The target is an ABM domain-containing protein from Sphingomonadales.

Target sequence: MIAVIMHFRTKPDKTERFVELATQLQADVRANEPDTLHFQILRSPEDPNVFAFYETFRDRAAQKAHAQMPYHVAMSDEGWSCIDGDVDIRSFDLLGEPHVKGVHA

Starting minibinder sequence: GAPVLSKAELEDVRTLLNQLAAEPAIDEDHREQISEARRIVREGIEAGGSTGAATQEILDIVEALRASVEPDAIRADLFERAFAILRQ

Computed backbone of the complex, before any changes:
Amino acid sequence: MIAVIMHFRTKPDKTERFVELATQLQADVRANEPDTLHFQILRSPEDPNVFAFYETFRDRAAQKAHAQMPYHVAMSDEGWSCIDGDVDIRSFDLLGEPHVKGVHA
Amino acid sequence: GAPVLSKAELEDVRTLLNQLAAEPAIDEDHREQISEARRIVREGIEAGGSTGAATQEILDIVEALRASVEPDAIRADLFERAFAILRQ
């Protein structure tokens, strides 16, 4: 299982539009991608223009499928245009099985 | 030769480099190459534009990156859009 943590800043005048796009993407991923185990947009409590995506995938095939979903491709250009500066992207292997408590009931 | 790019064109290239870095087919070695391209782009943005020599360095990195990934591993339009700026 693979984790990807993406950390970035939005352009201040694009932040609310980014939130709309990101929350819609989050809903679509949760509804349509059983092999994307977690997909969560996070917002910094200290800077309203700082975000992270927390993403976990069953494997590389699941990660590739997520990247190719029509709703992801359709919003991608606008979503990326909201980002200011470089994106920090780091990949990890999960050590052991993911803990899921109270959210899959 | 490679064109002189404006700050706005360099910001568009930065956005495309971010998208490339997020692609599943991109591994750590690819991310190191992208980081070098990002450094050159950032320097150009700070300077208010790139020289043709700096643009050529970015282009060489993106061409090498494209050559190192499998066909269809990455959205073809990302490379095409980057080349449209870097080779204009």

All structures and outcomes here are computed predictions, with no measurements behind them.

Q: Binder R81, in helix 4, forms a salt bridge with target D77. Should the swap R81K be considered a downgrade from the starting design?

A: No, it is predicted to be a lateral move. Lysine keeps the salt bridge, which suggests that either positive side chain can serve here. R81 stays.

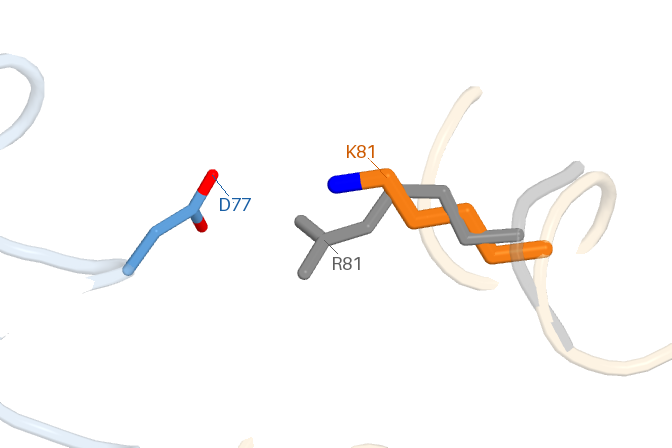
R81K beside target D77, with the old side chain in gray, the new one in orange and the target in blue. Each close-up shows one of several predicted models, with close polar atoms joined by dashes; the text follows the consensus of the predictions, so the two can differ.

Q: Binder R14, in helix 1, rests against target G85. How should R14E rank against the best design so far?

A: Below it in predicted binding, so R14 stays. Glutamate still touches G85 but puts a negative charge near target D86, and repulsion is the likely cost. D86 also loses its contact with binder N18 and trades its salt bridge with binder R42 for one with binder R38.

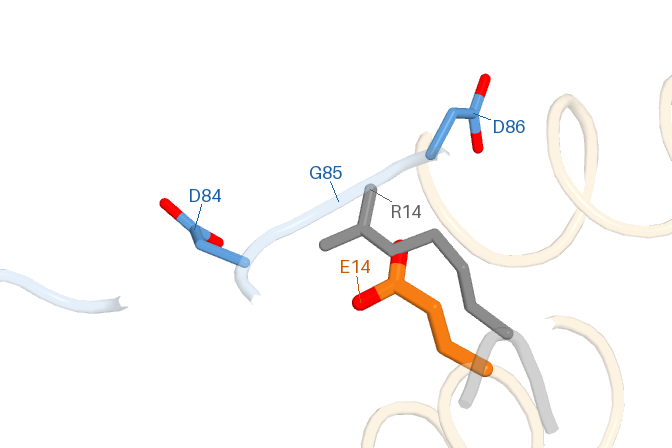
R14E with target D84, G85 and D86.

Q: Binder H30, in helix 2, has no lasting contact with the target. Does H30Q leave affinity as it is?

A: No, predicted affinity increases, and H30Q is carried forward. Glutamine makes no lasting contact either. Neighboring binder R31 now lies against target I89, while binder R75 loses a hydrogen bond to target S76. The benefit may be indirect; the contacts do not clearly explain it.

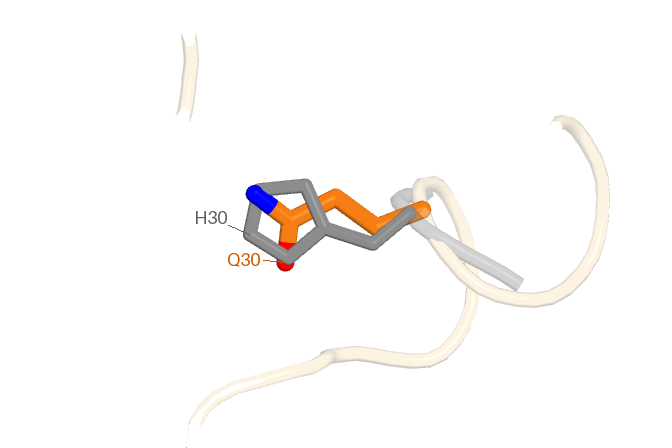
H30Q, with no target residue near enough to draw.

Q: Binder R31, in helix 2, now touches target I89. Does R31Q weaken the interaction?

A: Yes, the modelled interaction weakens, and R31 is kept. Glutamine has no stable hold on the target, although binder R75 regains its hydrogen bond to target S76. Arginine's longer side chain probably reaches a hydrophobic surface that glutamine cannot.

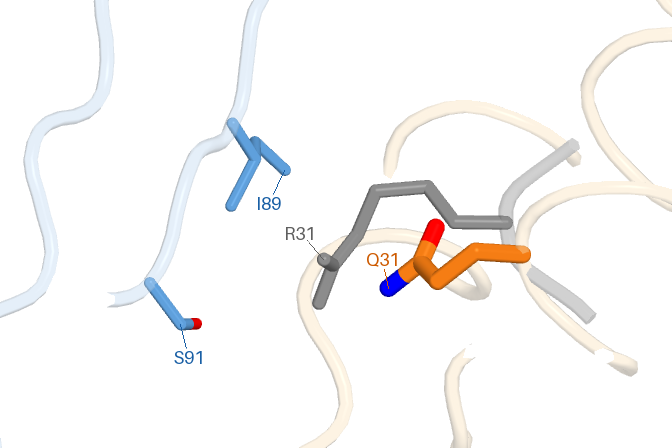
R31Q with target I89 and S91.

Q: Binder Q19, in helix 1, lies against target W80. After Q19R, does the binder hold the target more or less avidly?

A: More avidly, the prediction suggests. Arginine keeps the W80 contact, adds one with target S76 and forms a salt bridge with target D77. It seems to suit this target helix by laying its carbon chain along the tryptophan and offering its charged tip to the aspartate. Q19R joins H30Q in the best design so far.

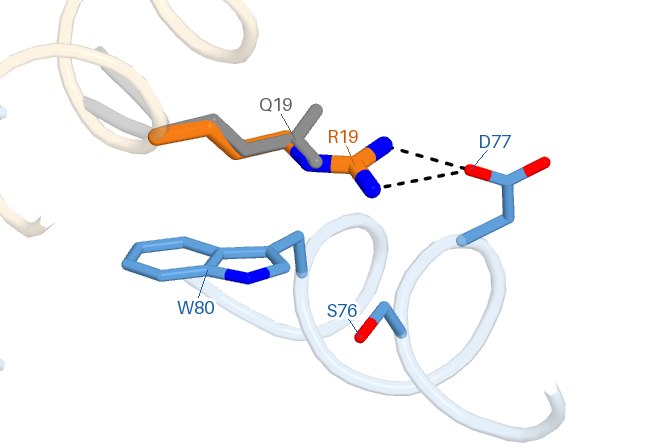
Q19R with target S76, D77 and W80.

Q: Binder R19 touches target S76 and W80 and pairs with target D77. What is the binding consequence of R19Y?

A: Greatly reduced binding is predicted, so R19 stays. Tyrosine still meets S76 and W80, but the salt bridge disappears, and binder R31 comes away from target I89. Losing the charge probably matters, and a rigid ring may also fit less well than a flexible chain.

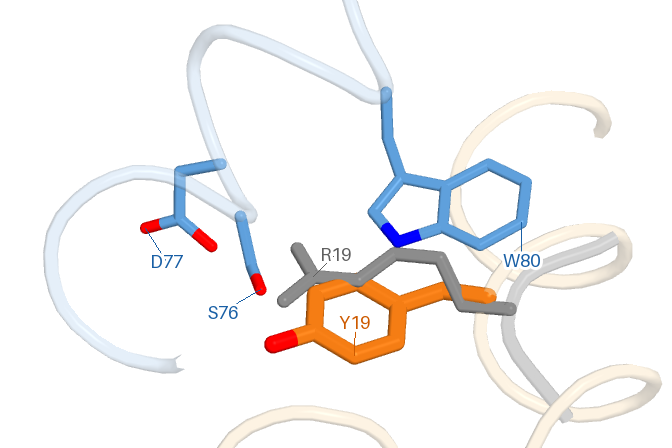
R19Y with target S76, D77 and W80.

Q: Binder N18, in helix 1, nestles against target W80, D86 and V87 and hydrogen-bonds to the backbone of target G85 and V87. Is N18E a downgrade from the best design so far?

A: Yes, a large predicted downgrade, and N18 is retained. Glutamate keeps the packing and the V87 bond but loses the G85 bond and brings its charge close to D86. Binder R31 and R38 also lose packing contacts. Asparagine's neutral amide can donate hydrogen bonds, whereas a carboxylate cannot and is probably repelled by this acidic loop.

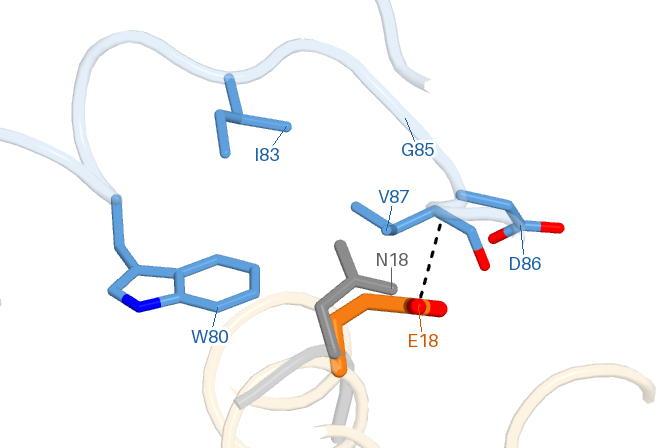
N18E with target W80, I83, G85, D86 and V87.

Q: Binder A22, in helix 1, sits against target W80. Where does A22I rank relative to the best design so far?

A: Lower in computed binding, so A22 stays. Isoleucine touches both W80 and target I89, and binder R14 gains a salt bridge with target D84. However, binder R31 loses I89 and binder R19 loses target S76. Isoleucine branches right next to the backbone, which may be awkward in this helix and disturb its neighbors.

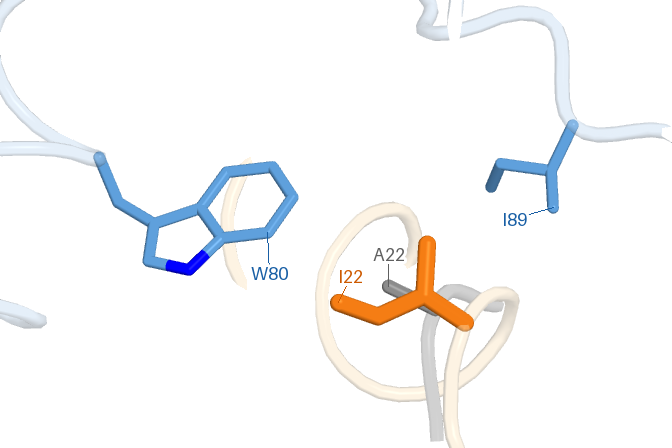
A22I with target W80 and I89.

Q: Binder E28, in helix 2, only grazes target S91. Does E28Q weaken the interaction?

A: No, the predicted interaction is essentially unaffected, and the swap is not adopted. Glutamine makes no persistent contact, while the backbone of binder P24 gains a hydrogen bond to target R60. Position 28 seems too peripheral for its charge to matter much.

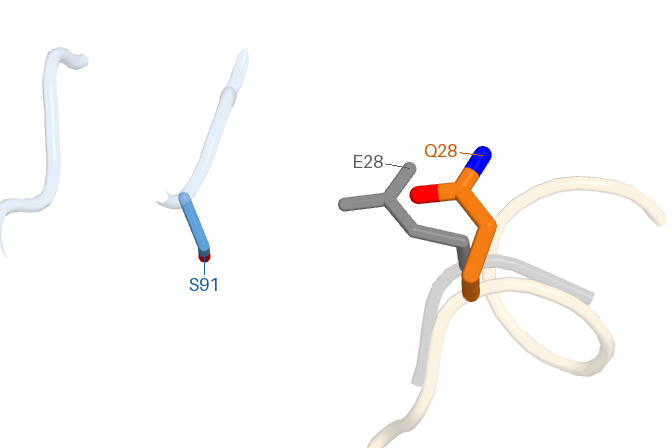
E28Q with target S91.

Q: Binder R14 still lies against target G85. After R14M, is binding more or less avid?

A: Apparently neither; modelled binding looks unchanged, and R14 remains. Methionine touches target G85 and D86, and binder I74 meets target Q68. Since a neutral residue serves about as well as arginine, R14E probably suffers from adding a negative charge more than from removing a positive one.

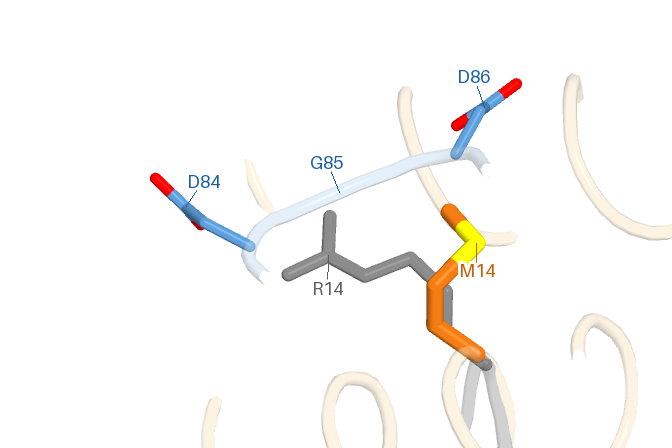
R14M with target D84, G85 and D86.

Q: Binder R38, in helix 2, leans on target D86 and hydrogen-bonds to the backbone of target V87. What does R38Y do to binding?

A: It reduces predicted binding, so R38 stays. Tyrosine keeps the D86 contact without the backbone bond, and binder R14 gains a salt bridge with target D84. The stiff aromatic ring may be a poorer fit against this loop.

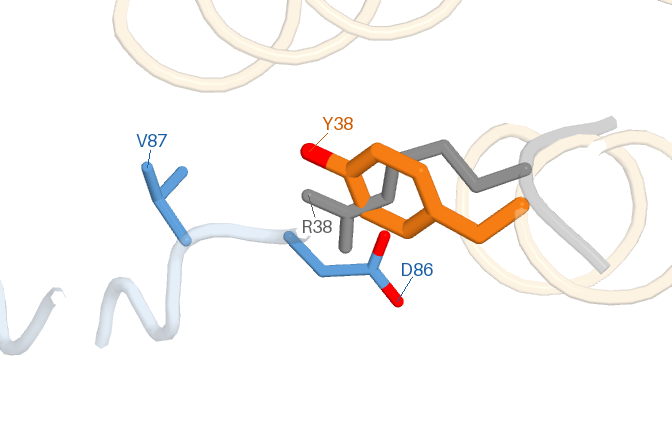
R38Y with target D86 and V87.

Q: R38L replaces the same binder arginine, which contacts target D86 and V87. Should this design count as a downgrade?

A: No, the prediction is essentially a sideways step, and R38 is kept. Leucine only brushes D86, binder N18 loses its D86 contact and V87 bond, and binder R31 leaves target I89. New contacts may compensate, as binder R14 pairs with target D84 and binder I74 meets target Q68. Arginine's backbone bond therefore appears not to be indispensable.

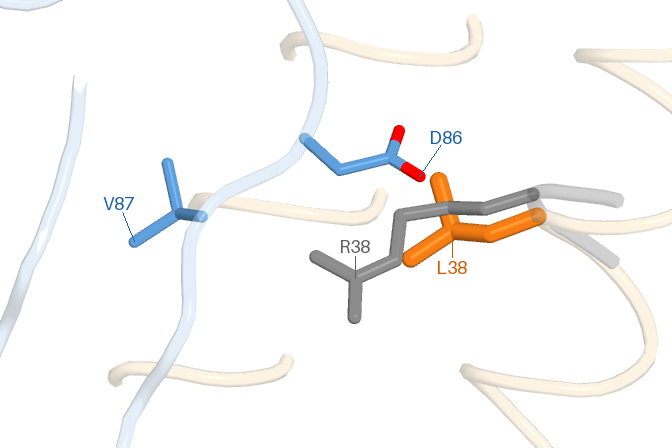
R38L with target D86 and V87.

Q: R38I again replaces the binder arginine beside target D86 and V87. How does it rank against the best design so far?

A: Far below it in predicted binding, so R38 stays. Like leucine, isoleucine hardly reaches D86, and binder N18 loses the same contacts, but this time no new ones appear. That, along with isoleucine's lower preference for helices, may separate the two, though the contacts do not fully explain so large a gap.

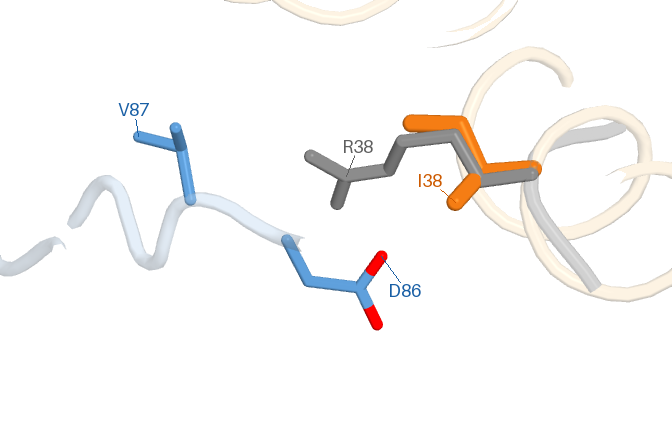
R38I with target D86 and V87.

Q: Binder D72, in a loop, makes only glancing contact with target K64. Does D72N leave affinity intact?

A: Yes, computed affinity is intact, and the best design so far keeps D72. Asparagine has no lasting target contact. The aspartate is probably too loosely associated with K64 for the opposite charges to contribute much.

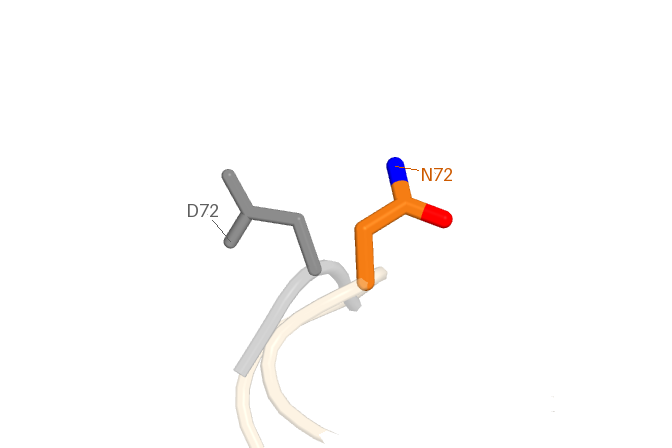
D72N, with no target residue near enough to draw.

Q: Binder A25, in the loop after helix 1, has no stable contact with the target. Does A25D weaken the interaction?

A: No, the modelled interaction tightens. Aspartate forms a salt bridge with target R60, and binder I74 settles against target Q68. The likely gain comes from giving an unused position a charge complementary to the nearby target surface. A25D is carried forward with H30Q and Q19R.

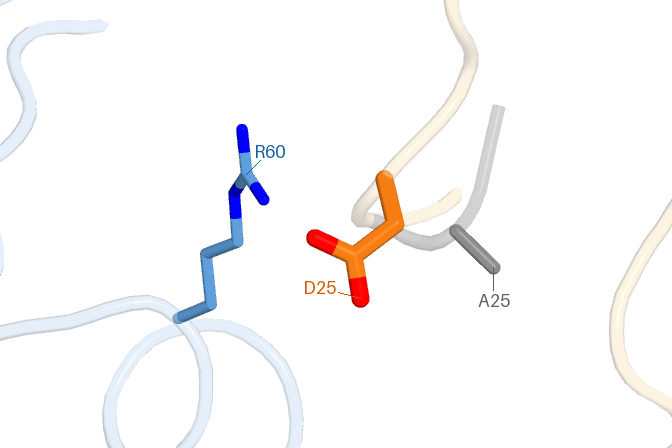
A25D with target R60.

Q: Binder R19 lies along target S76, D77 and W80, with a salt bridge to that aspartate. After R19E, does the binder hold on more or less avidly?

A: Much less avidly, by prediction, so R19 stays. Glutamate keeps the W80 contact but faces target D77 with a like charge, probably turning attraction into repulsion. A new salt bridge between binder D25 and target K64 does not make up for the loss.

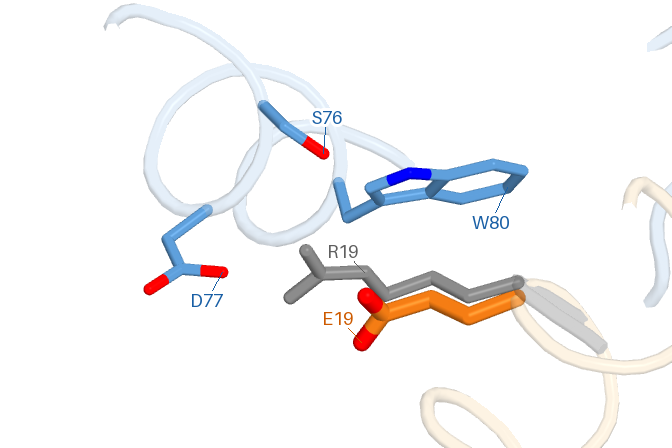
R19E with target S76, D77 and W80.

Q: Binder A22 touches only target W80. What is the binding consequence of A22L?

A: Predicted binding is about unaltered, and A22 remains. Leucine reaches target M6 and I89 as well as W80, and binder R31 hydrogen-bonds to target S91, yet the extra contacts bring no clear benefit. Tolerance of leucine suggests that isoleucine's difficulty here is its shape rather than its size.

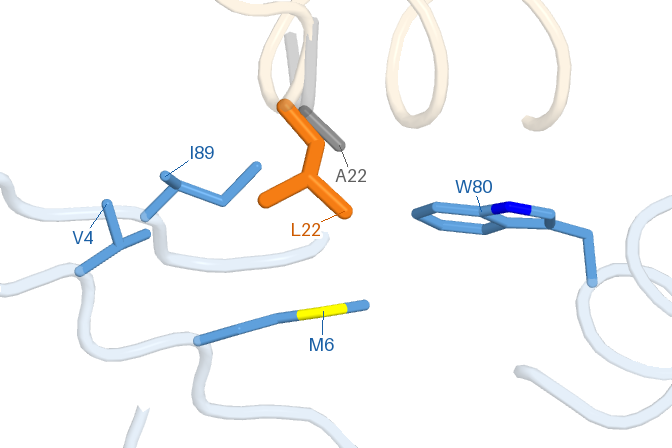
A22L with target V4, M6, W80 and I89.

The best design overall carries Q19R, A25D and H30Q. It is predicted to bind far better than the starting design, and its interface is modelled with confidence.

Final sequence: GAPVLSKAELEDVRTLLNRLAAEPDIDEDQREQISEARRIVREGIEAGGSTGAATQEILDIVEALRASVEPDAIRADLFERAFAILRQ

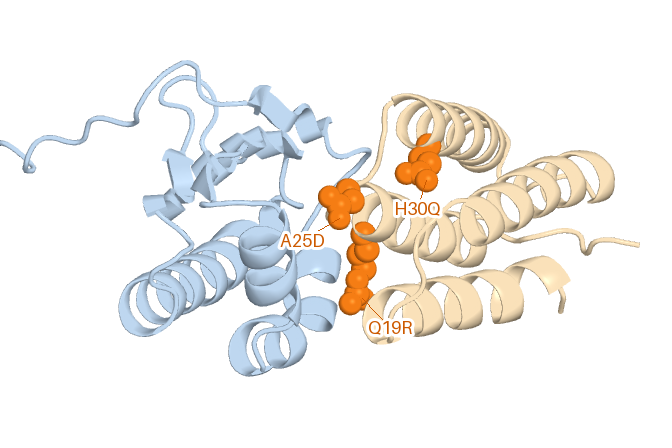
The final complex, with the target in pale blue, the binder in pale orange and the side chains changed by Q19R, A25D and H30Q as orange spheres.

The predictions favor a binder whose helix 1 gathers T15, N18, R19 and A22 around target W80. Position 18 suits a neutral amide that bonds to the backbone of target G85 and V87, and position 19 a long, positive side chain that reaches target D77. Alanine suffices at 22, with leucine tolerated. In the following loop, binder P24 rests on target Q63, K64 and A67, and an acidic residue at 25 complements target R60.

Elsewhere on the binder, R38 and R42 engage target D86, though leucine does about as well at 38. Arginine or methionine serves at 14, and arginine or lysine at 81. Glutamine is favored over histidine at 30, and arginine over glutamine at 31, although neither position holds a steady contact in the final model.

The predictions argue against glutamate at binder positions 14, 18 and 19, where it faces target D86 or D77, against tyrosine at 19 and 38, and against isoleucine at 22 and 38. They reward matching the target's local charges more than adding hydrophobic bulk.